# Designing a minibinder against a DUF4263 domain-containing protein

The target was a DUF4263 domain-containing protein from Pseudomonadota.

Target sequence: MDDSERLAEQYLRSLNLGDIVYEPDGKVPPDFLVGARIAVEVRRLNQNYEFPDGSRQGLEQLAIPLWKRFKTHLPSLGPSVNGECWYVGLDFRRPLEEWKTLRPLVESELRDFMARPLRSQTTLQITPNLNLDLLRSSKDHGSFFLLGASSDDDSGGWVMGEVERNLRLCIAEKEKKIEPYRSTYPEWWLVLADHIDYSMDEEDRPVFRTEVMPRIQHRFSRIVLIDPRDYRRAFEA

The starting 80-residue binder: RRRFRFFFPRRIFRLLQQLSQRVSEDDNPDVPEIIDAIIEAIAEGDDKELERLLKKLRDNIKGNPKASRLVDRVFGLLFR

Predicted complex (target, then binder):
Amino acid sequence: MDDSERLAEQYLRSLNLGDIVYEPDGKVPPDFLVGARIAVEVRRLNQNYEFPDGSRQGLEQLAIPLWKRFKTHLPSLGPSVNGECWYVGLDFRRPLEEWKTLRPLVESELRDFMARPLRSQTTLQITPNLNLDLLRSSKDHGSFFLLGASSDDDSGGWVMGEVERNLRLCIAEKEKKIEPYRSTYPEWWLVLADHIDYSMDEEDRPVFRTEVMPRIQHRFSRIVLIDPRDYRRAFEA
Amino acid sequence: RRRFRFFFPRRIFRLLQQLSQRVSEDDNPDVPEIIDAIIEAIAEGDDKELERLLKKLRDNIKGNPKASRLVDRVFGLLFR
């Protein structure tokens, strides 16, 4: 059971609609059966990168491992010197090389920066798809470099539009997946761990429900967006 | 009021870099500390603290029109 399924289970239990069965039919849909009648499909709602061959990858699948690698690697390049410390911001886009290829290139450029007799705020181009932005810290963090913010050039944009676009993708994928099994249960729900906008602010929810959802064709009985940080914060779209 | 989470805002660190450079001309020691706190709030995903700090930053740079425009751009990227 993955993190999104654990989140969804907590949400479903909170509704008190009957017994919850995980994978009642094994490795085929649904992910959950509630009260012997509500089939539930679970998915992560995230921004997707589309490769030229039409395949798709969740943007966080690259971004989070990259962030963790830099968070560990940057401090290992040495201590602060006379209080001098630099934030390193990541600007990247896909495709990226593997870490084993990136690490020596990153290290080489950062060590060259450390060796400069005069250091000023700058941007280091590591590869065509990876830049490092350097910003002098006003604090001594103990290391010469530390990870600042990151910028994923394939992410961002208008948030409600990104939720709509990726919701449409999730609906299309899941409806295709459940089609052979649709007659097995009378009711089907789509429950999403919303990594794009965290089930939206109260101000956005009415707008999404009235302006966006009516334009989306789907056959689910309910679509629910859950804040991955707190299952009690959910939005029935 | 828009929420911002697990989006890595495009160019936000570069905007902070440009802002830091422009405000160093004013010799206001409070501004670099606010920028450090902003970077930490972004890394922790603390949207309430980030909004508070950006407003505090805006108040501390009112006499610098170039810096004020950069802060407004950061607001536009984070809080729509």

The site lay across target strands and neighbouring loops. It offered a largely nonpolar patch (Tyr87, Gly89, Leu135, Gly148, Ala149), an acidic pair (Asp91, Asp133), and polar groups at Gln121 and Ser137 to Lys139.

From the binder's first helix, Phe13 covered the patch, Arg14 paired with the acids and Gln17 met Gln121. From its second, Ile39 joined the patch and Asp36 hydrogen-bonded to Tyr87 and Ser138.

All structures and effects here came from comparing computed models, not from measurement. Each candidate added mutations to the working design, the best binder up to that point.

## Candidate 1

Arginine 5 to serine and isoleucine 39 to alanine sharply decreased predicted affinity. No reliable binding arrangement emerged. Binder Arg5 had only grazed the target, whereas Ile39 had rested on target Tyr87, Leu135 and Gly148. Lost nonpolar packing was the likelier cause, although the mutations were not separated.

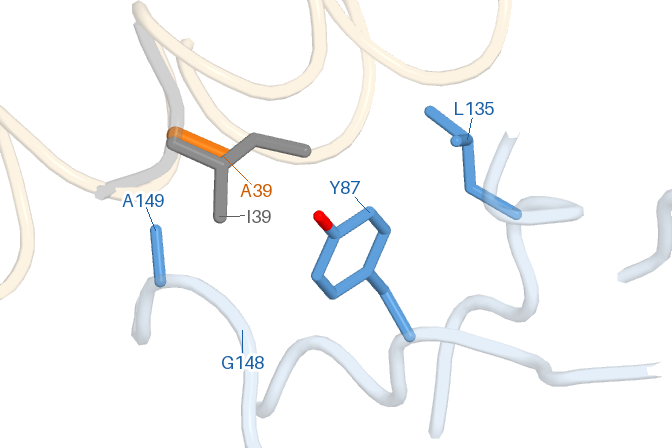
Isoleucine 39 to alanine, overlaid on the earlier pose, with the old side chain gray, the new one orange, and target Tyr87, Leu135, Gly148 and Ala149 blue. Only one of the repeated predictions is pictured each time, with dashes for its possible hydrogen bonds; the text counts only contacts that most of the models share.

## Candidate 2

Phenylalanine 6 to lysine and phenylalanine 7 to valine left computed binding about level. In the binder's opening loop, Phe6 had lacked a steady partner and Phe7 had leaned on target Gln47. Both replacements merely brushed target Val159, suggesting that neither ring was essential.

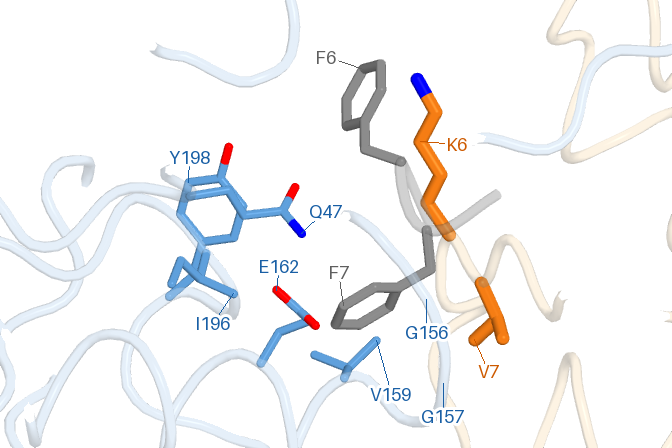
Phenylalanine 6 to lysine and phenylalanine 7 to valine, near target Gln47 and Val159.

## Candidate 3

With arginine 1 to lysine and isoleucine 39 to phenylalanine, predicted affinity hardly changed. Binder position 1 had no steady contact either way. Phe39 covered the same target residues as isoleucine, and the binder shifted, apparently accommodating the larger ring without net benefit.

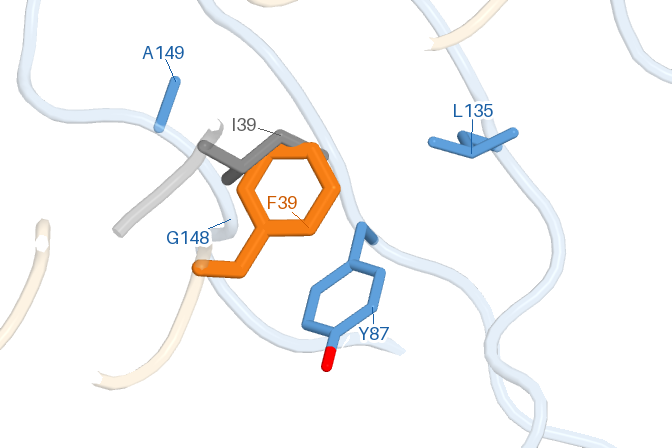
Isoleucine 39 to phenylalanine, beside target Tyr87, Leu135 and Gly148.

## Candidate 4

Arginine 1 to tyrosine and phenylalanine 8 to arginine came out roughly even in the prediction. Binder Phe8 had touched target Ser150 and made a backbone hydrogen bond to Ser155. In the shifted pose, Arg8 only skimmed target Gly157 and Tyr1 found no partner, so those loop contacts seemed dispensable.

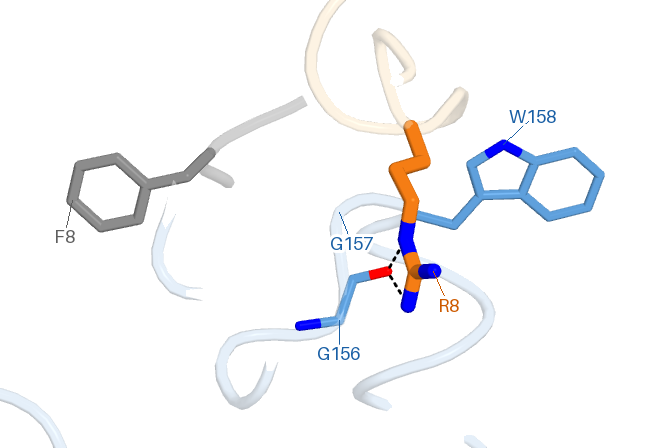
Phenylalanine 8 to arginine near target Gly156, Gly157 and Trp158, with the old binder overlaid on the new pose.

## Candidate 5

After phenylalanine 13 to valine, glutamine 17 to aspartate and arginine 80 to isoleucine, the modelled interface deteriorated severely. The binder could not be placed with confidence. Its Phe13 had spanned the patch, where target Gly89 and Gly148 left room for a broad ring that valine probably could not replace. Asp17 may also have been repelled by target Asp133, while Arg80 had had no steady contact to lose.

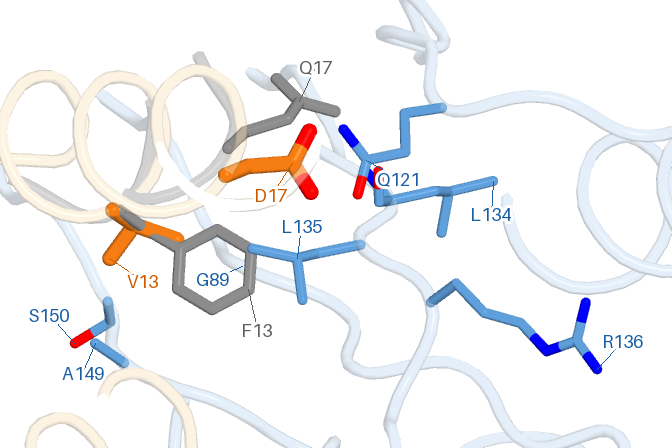
Phenylalanine 13 to valine and glutamine 17 to aspartate, overlaid on the earlier pose near target Gly89, Gln121, Leu135 and Ala149.

## Candidate 6

Glutamine 17 to methionine and alanine 43 to leucine increased predicted affinity. Binder Met17 gave up hydrogen bonds to the backbone of target Thr122 and Leu134, kept its contacts with Gln121, and lay against Asp133 and Leu135. On the second helix, Leu43 reached target Gly148, which alanine had not, and binder Arg80 now met target Trp158. Broader nonpolar packing plausibly explained the joint gain. This became the working design.

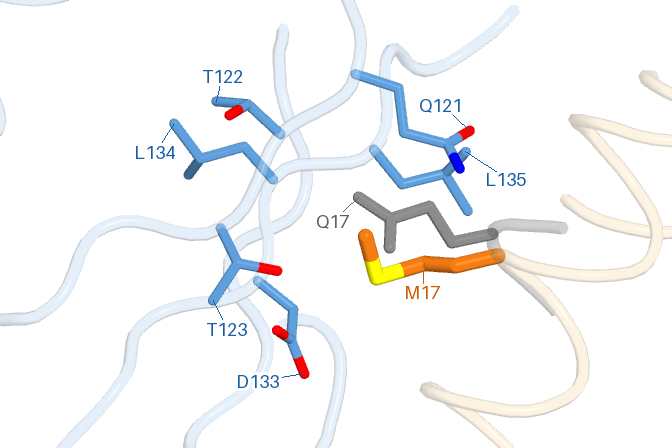
Glutamine 17 to methionine, among target Gln121, Asp133 and Leu135.

## Candidate 7

Carrying arginine 3 to histidine and isoleucine 39 to threonine, the binder was predicted to bind more weakly. His3 lost the salt bridge that Arg3 made with target Asp201 in the working design. Thr39 retained target Tyr87 but lost Gly148, and brought a hydroxyl to a largely nonpolar surface. Either change could have been responsible.

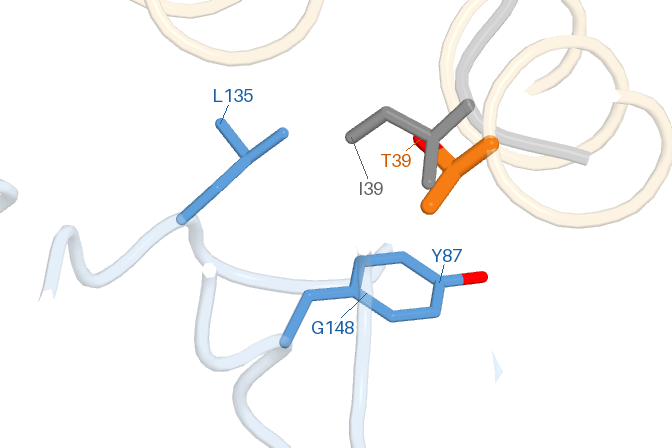
Isoleucine 39 to threonine, beside target Tyr87, Leu135 and Gly148.

## Candidate 8

Arginine 5 to isoleucine and phenylalanine 8 to tyrosine made little difference to computed binding. Binder position 5, previously unengaged, now touched target Gly156, Val159 and Glu162 and formed a backbone hydrogen bond with Gly157. Tyr8 lost a glancing contact with that glycine. Extra loop contacts thus did not guarantee a better prediction.

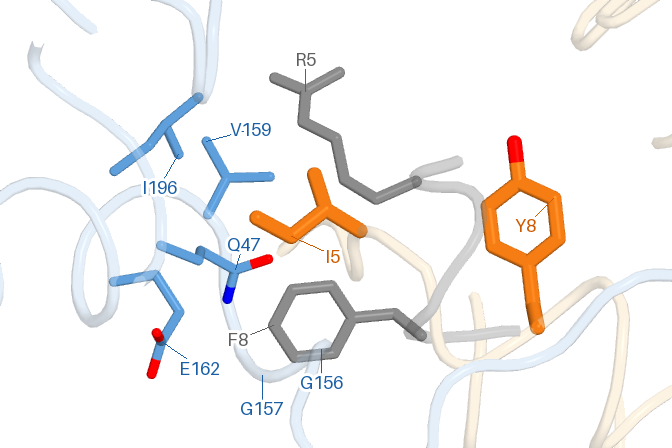
Arginine 5 to isoleucine and phenylalanine 8 to tyrosine near target Gly157, Val159 and Glu162, with the old binder overlaid on the new pose.

## Candidate 9

Arginine 10 to alanine, aspartate 36 to tyrosine and leucine 43 to methionine came out far behind in the prediction, without a dependable pose. Binder Asp36 had hydrogen-bonded to target Ser138 and the backbone of Ser138 and Lys139, an arrangement that bulky tyrosine was unlikely to reproduce. Changing Arg10, which had brushed target Ser151, or Leu43, which had met Gly148, may have contributed.

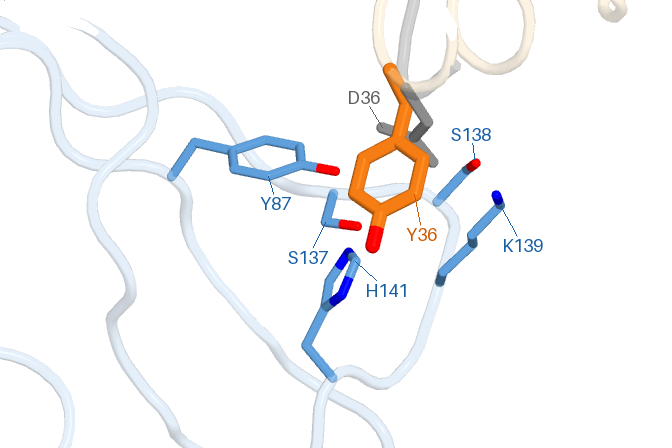
Aspartate 36 to tyrosine, overlaid on the earlier pose beside target Tyr87, Ser138 and Lys139.

## Candidate 10

With phenylalanine 8 to alanine, aspartate 36 to valine and arginine 80 to valine, computed binding went down steeply. No convincing complex formed. Valine is compact, so missing hydrogen bonds to the target's Ser138 loop offered a better common explanation than bulk. Binder Phe8 and Arg80, formerly by target Gly157 and Trp158 respectively, could not be ruled out.

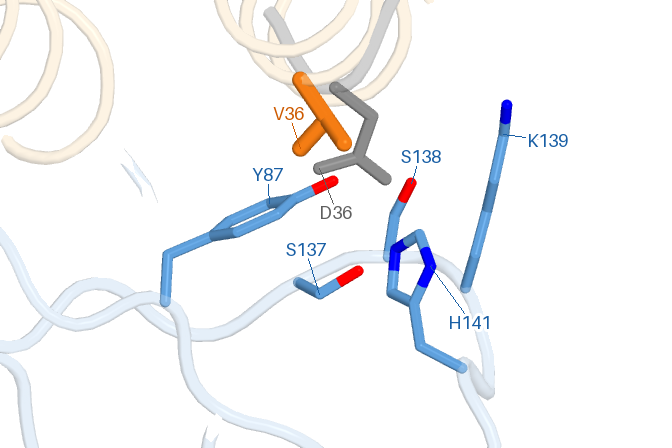
Aspartate 36 to valine, overlaid on the earlier pose beside target Tyr87, Ser138 and Lys139.

## Candidate 11

Phenylalanine 6 to glutamine, arginine 10 to glutamate and arginine 14 to asparagine left predicted affinity essentially unchanged. The binder lost Phe6's packing against target Ala63, Ile64 and Trp67, and Arg14's salt bridges to Asp91 and Asp133. Its Glu10 sat near the like-charged Asp91 but gained packing there and hydrogen bonds to target Ser151. Either the gains offset the losses, or the lost contacts contributed little.

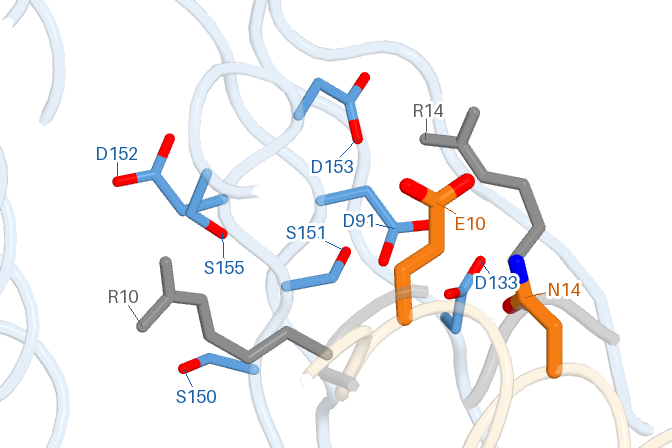
Arginine 10 to glutamate and arginine 14 to asparagine, near target Asp91, Asp133 and Ser151.

## Candidate 12

Following arginine 10 to methionine and glutamine 21 to glutamate, the modelled interface improved. Binder Arg10 had only grazed target Ser151; in a shifted pose, Met10 settled against Gly89 to Asp91, Asp133 and Ala149 to Ser151. A flexible, uncharged chain apparently suited that space. Further along the first helix, Glu21 turned a faint contact with target Gln121 into packing and a hydrogen bond. Both may have helped, and both entered the working design.

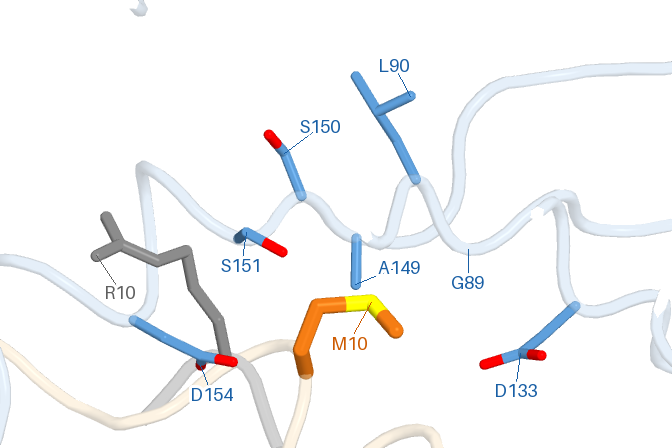
Arginine 10 to methionine, among target Gly89, Leu90, Ala149 and Ser151.

## Candidate 13

Leucine 16 to phenylalanine and aspartate 36 to leucine greatly decreased predicted affinity, leaving no trustworthy pose. Binder Leu16 had scarcely reached target Leu135, whereas Asp36 had hydrogen-bonded to Tyr87, Ser137 and Ser138. Leucine resembles aspartate in shape but lacks its carboxylate, again implicating those polar bonds, although crowding by Phe16 remained possible.

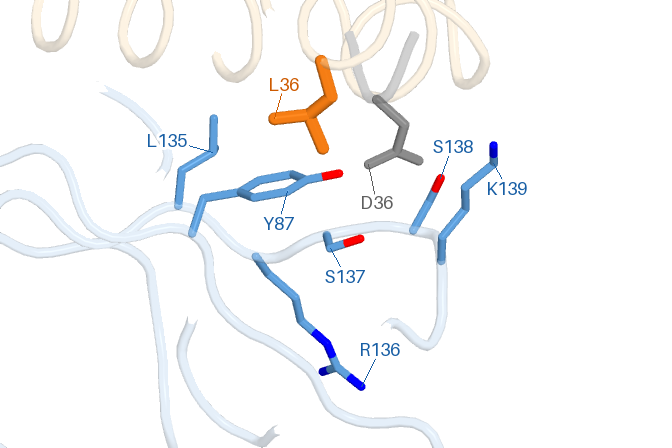
Aspartate 36 to leucine, overlaid on the earlier pose beside target Tyr87, Ser137 and Ser138.

## Candidate 14

With aspartate 30 to glutamate and arginine 80 to glycine, the binder was predicted to bind far more weakly. Neither position, one in its second helix and one at its end, held a steady target contact before or after. The pose moved, but the contacts did not explain the loss.

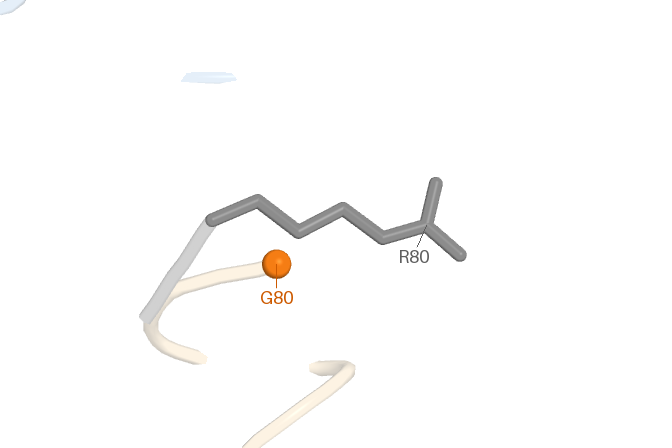
Arginine 80 to glycine, with the old binder overlaid on the new pose and no target residue near enough to draw.

## Candidate 15

Methionine 10 to lysine and methionine 17 to serine sent computed binding far down. The binder shifted, with Lys10 only skimming target Asp91, Ser151 and Asp153, and Ser17 hardly reaching Gln121 and Leu135. Charge at one position and a short polar chain at the other probably undid the packing that the methionines had supplied.

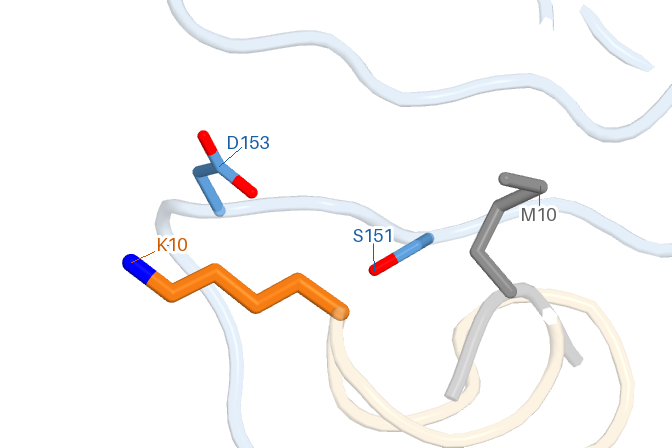
Methionine 10 to lysine near target Ser151 and Asp153, with the old binder overlaid on the new pose.

## Candidate 16

Arginine 3 to tyrosine and isoleucine 39 to methionine came out behind in the prediction. Binder position 3 exchanged a light touch on target Trp158 for packing against target Gln47, while Met39 kept Tyr87 and Gly148 and added Leu135. The pose shifted, and these contacts gave no clear reason for the decline.

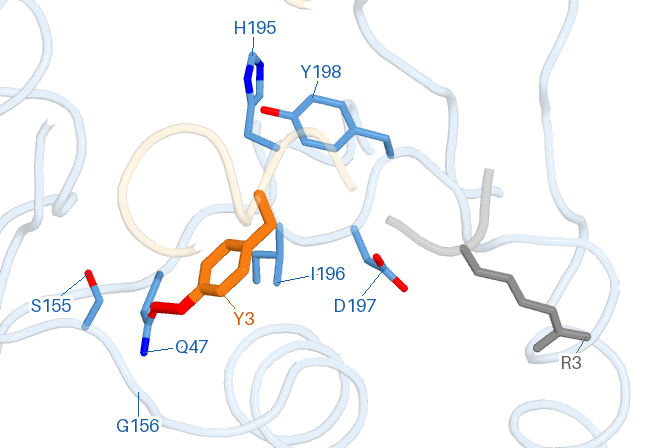
Arginine 3 to tyrosine near target Gln47, Ser155 and Tyr198, with the old binder overlaid on the new pose.

## Candidate 17

After phenylalanine 4 to leucine and isoleucine 39 to leucine, the modelled interface deteriorated greatly. The binder moved, and its position 4 went from brushing target Trp158 to resting on Glu162. Leu39 held target Tyr87 but lost Gly148. Since leucine and isoleucine differ only in branching, shape may have mattered, though the loop mutation could also have been responsible.

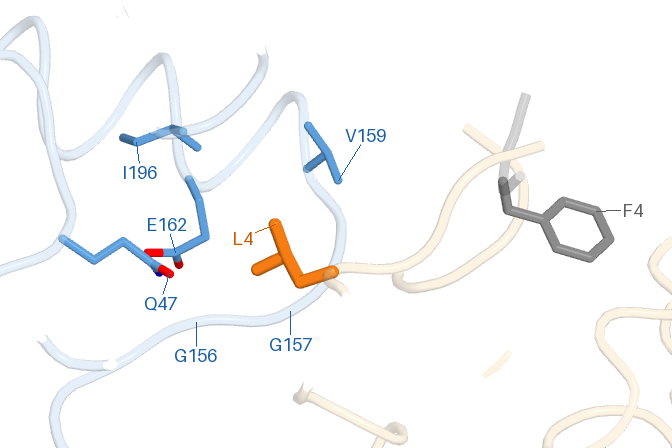
Phenylalanine 4 to leucine near target Gly157, Val159 and Glu162, with the old binder overlaid on the new pose.

## Candidate 18

With phenylalanine 8 to proline, arginine 14 to lysine and isoleucine 39 to valine, computed binding went up. Each position kept its target partners: Asp154 for Pro8, Asp91 and Asp133 for Lys14, and Tyr87 and Gly148 for Val39. A shift brought binder Ile42 onto target Ala149 and binder Leu43 onto target Leu147. Proline may have steadied the approach to the first helix, or valine let the second sit closer. All three mutations were kept.

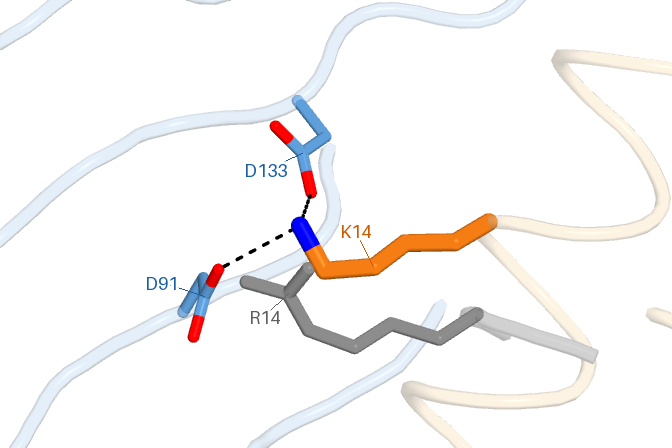
Arginine 14 to lysine, beside target Asp91 and Asp133.

## The final design and what the target wanted

Candidate 18 was the best overall, with a confidently modelled interface, and was predicted to bind far more tightly than the start. It carried the new residues Pro8, Met10, Lys14, Met17, Glu21, Val39 and Leu43.

Final sequence: RRRFRFFPPMRIFKLLMQLSERVSEDDNPDVPEIIDAIVEAILEGDDKELERLLKKLRDNIKGNPKASRLVDRVFGLLFR

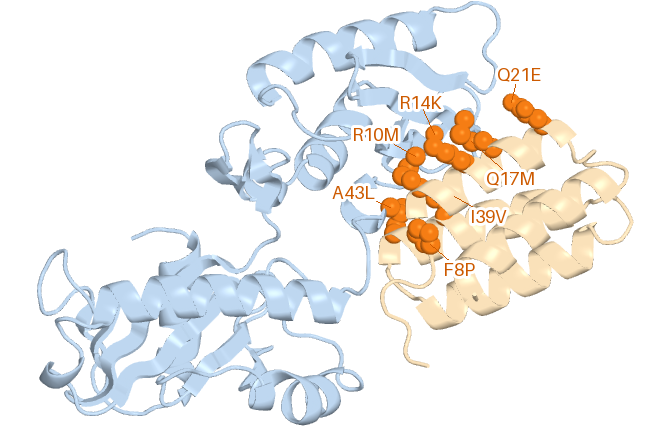
The final complex, with the target pale blue, the binder pale orange and side chains that differ from the start as orange spheres.

Because mutations always came in groups, individual roles remained inferences. On the binder's first helix, the predictions favored an aromatic ring at 13 over the target's nonpolar patch, flanked by long, flexible nonpolar chains at 10 and 17. Polar groups at 20 and 21 suited target Gln121. A positive charge at 14 matched target Asp91 and Asp133, although one candidate did without it at no net cost.

On the second helix, the predictions favored aspartate at 36 for hydrogen bonds to target Tyr87, Ser137 and Ser138, with binder Glu40 pairing with target Lys139. Valine or isoleucine at 39 and nonpolar chains at 42 and 43 completed the packing. Phenylalanine at 39 was tolerated early, but candidates with alanine, threonine, methionine or leucine there fell behind, so size alone gave no rule.

The binder's opening loop accepted many changes, though positions without contacts were not automatically safe. Above all, the predictions favored avoiding replacement of Asp36, shrinkage of Phe13, and exchange of the two methionines for charged or short polar side chains.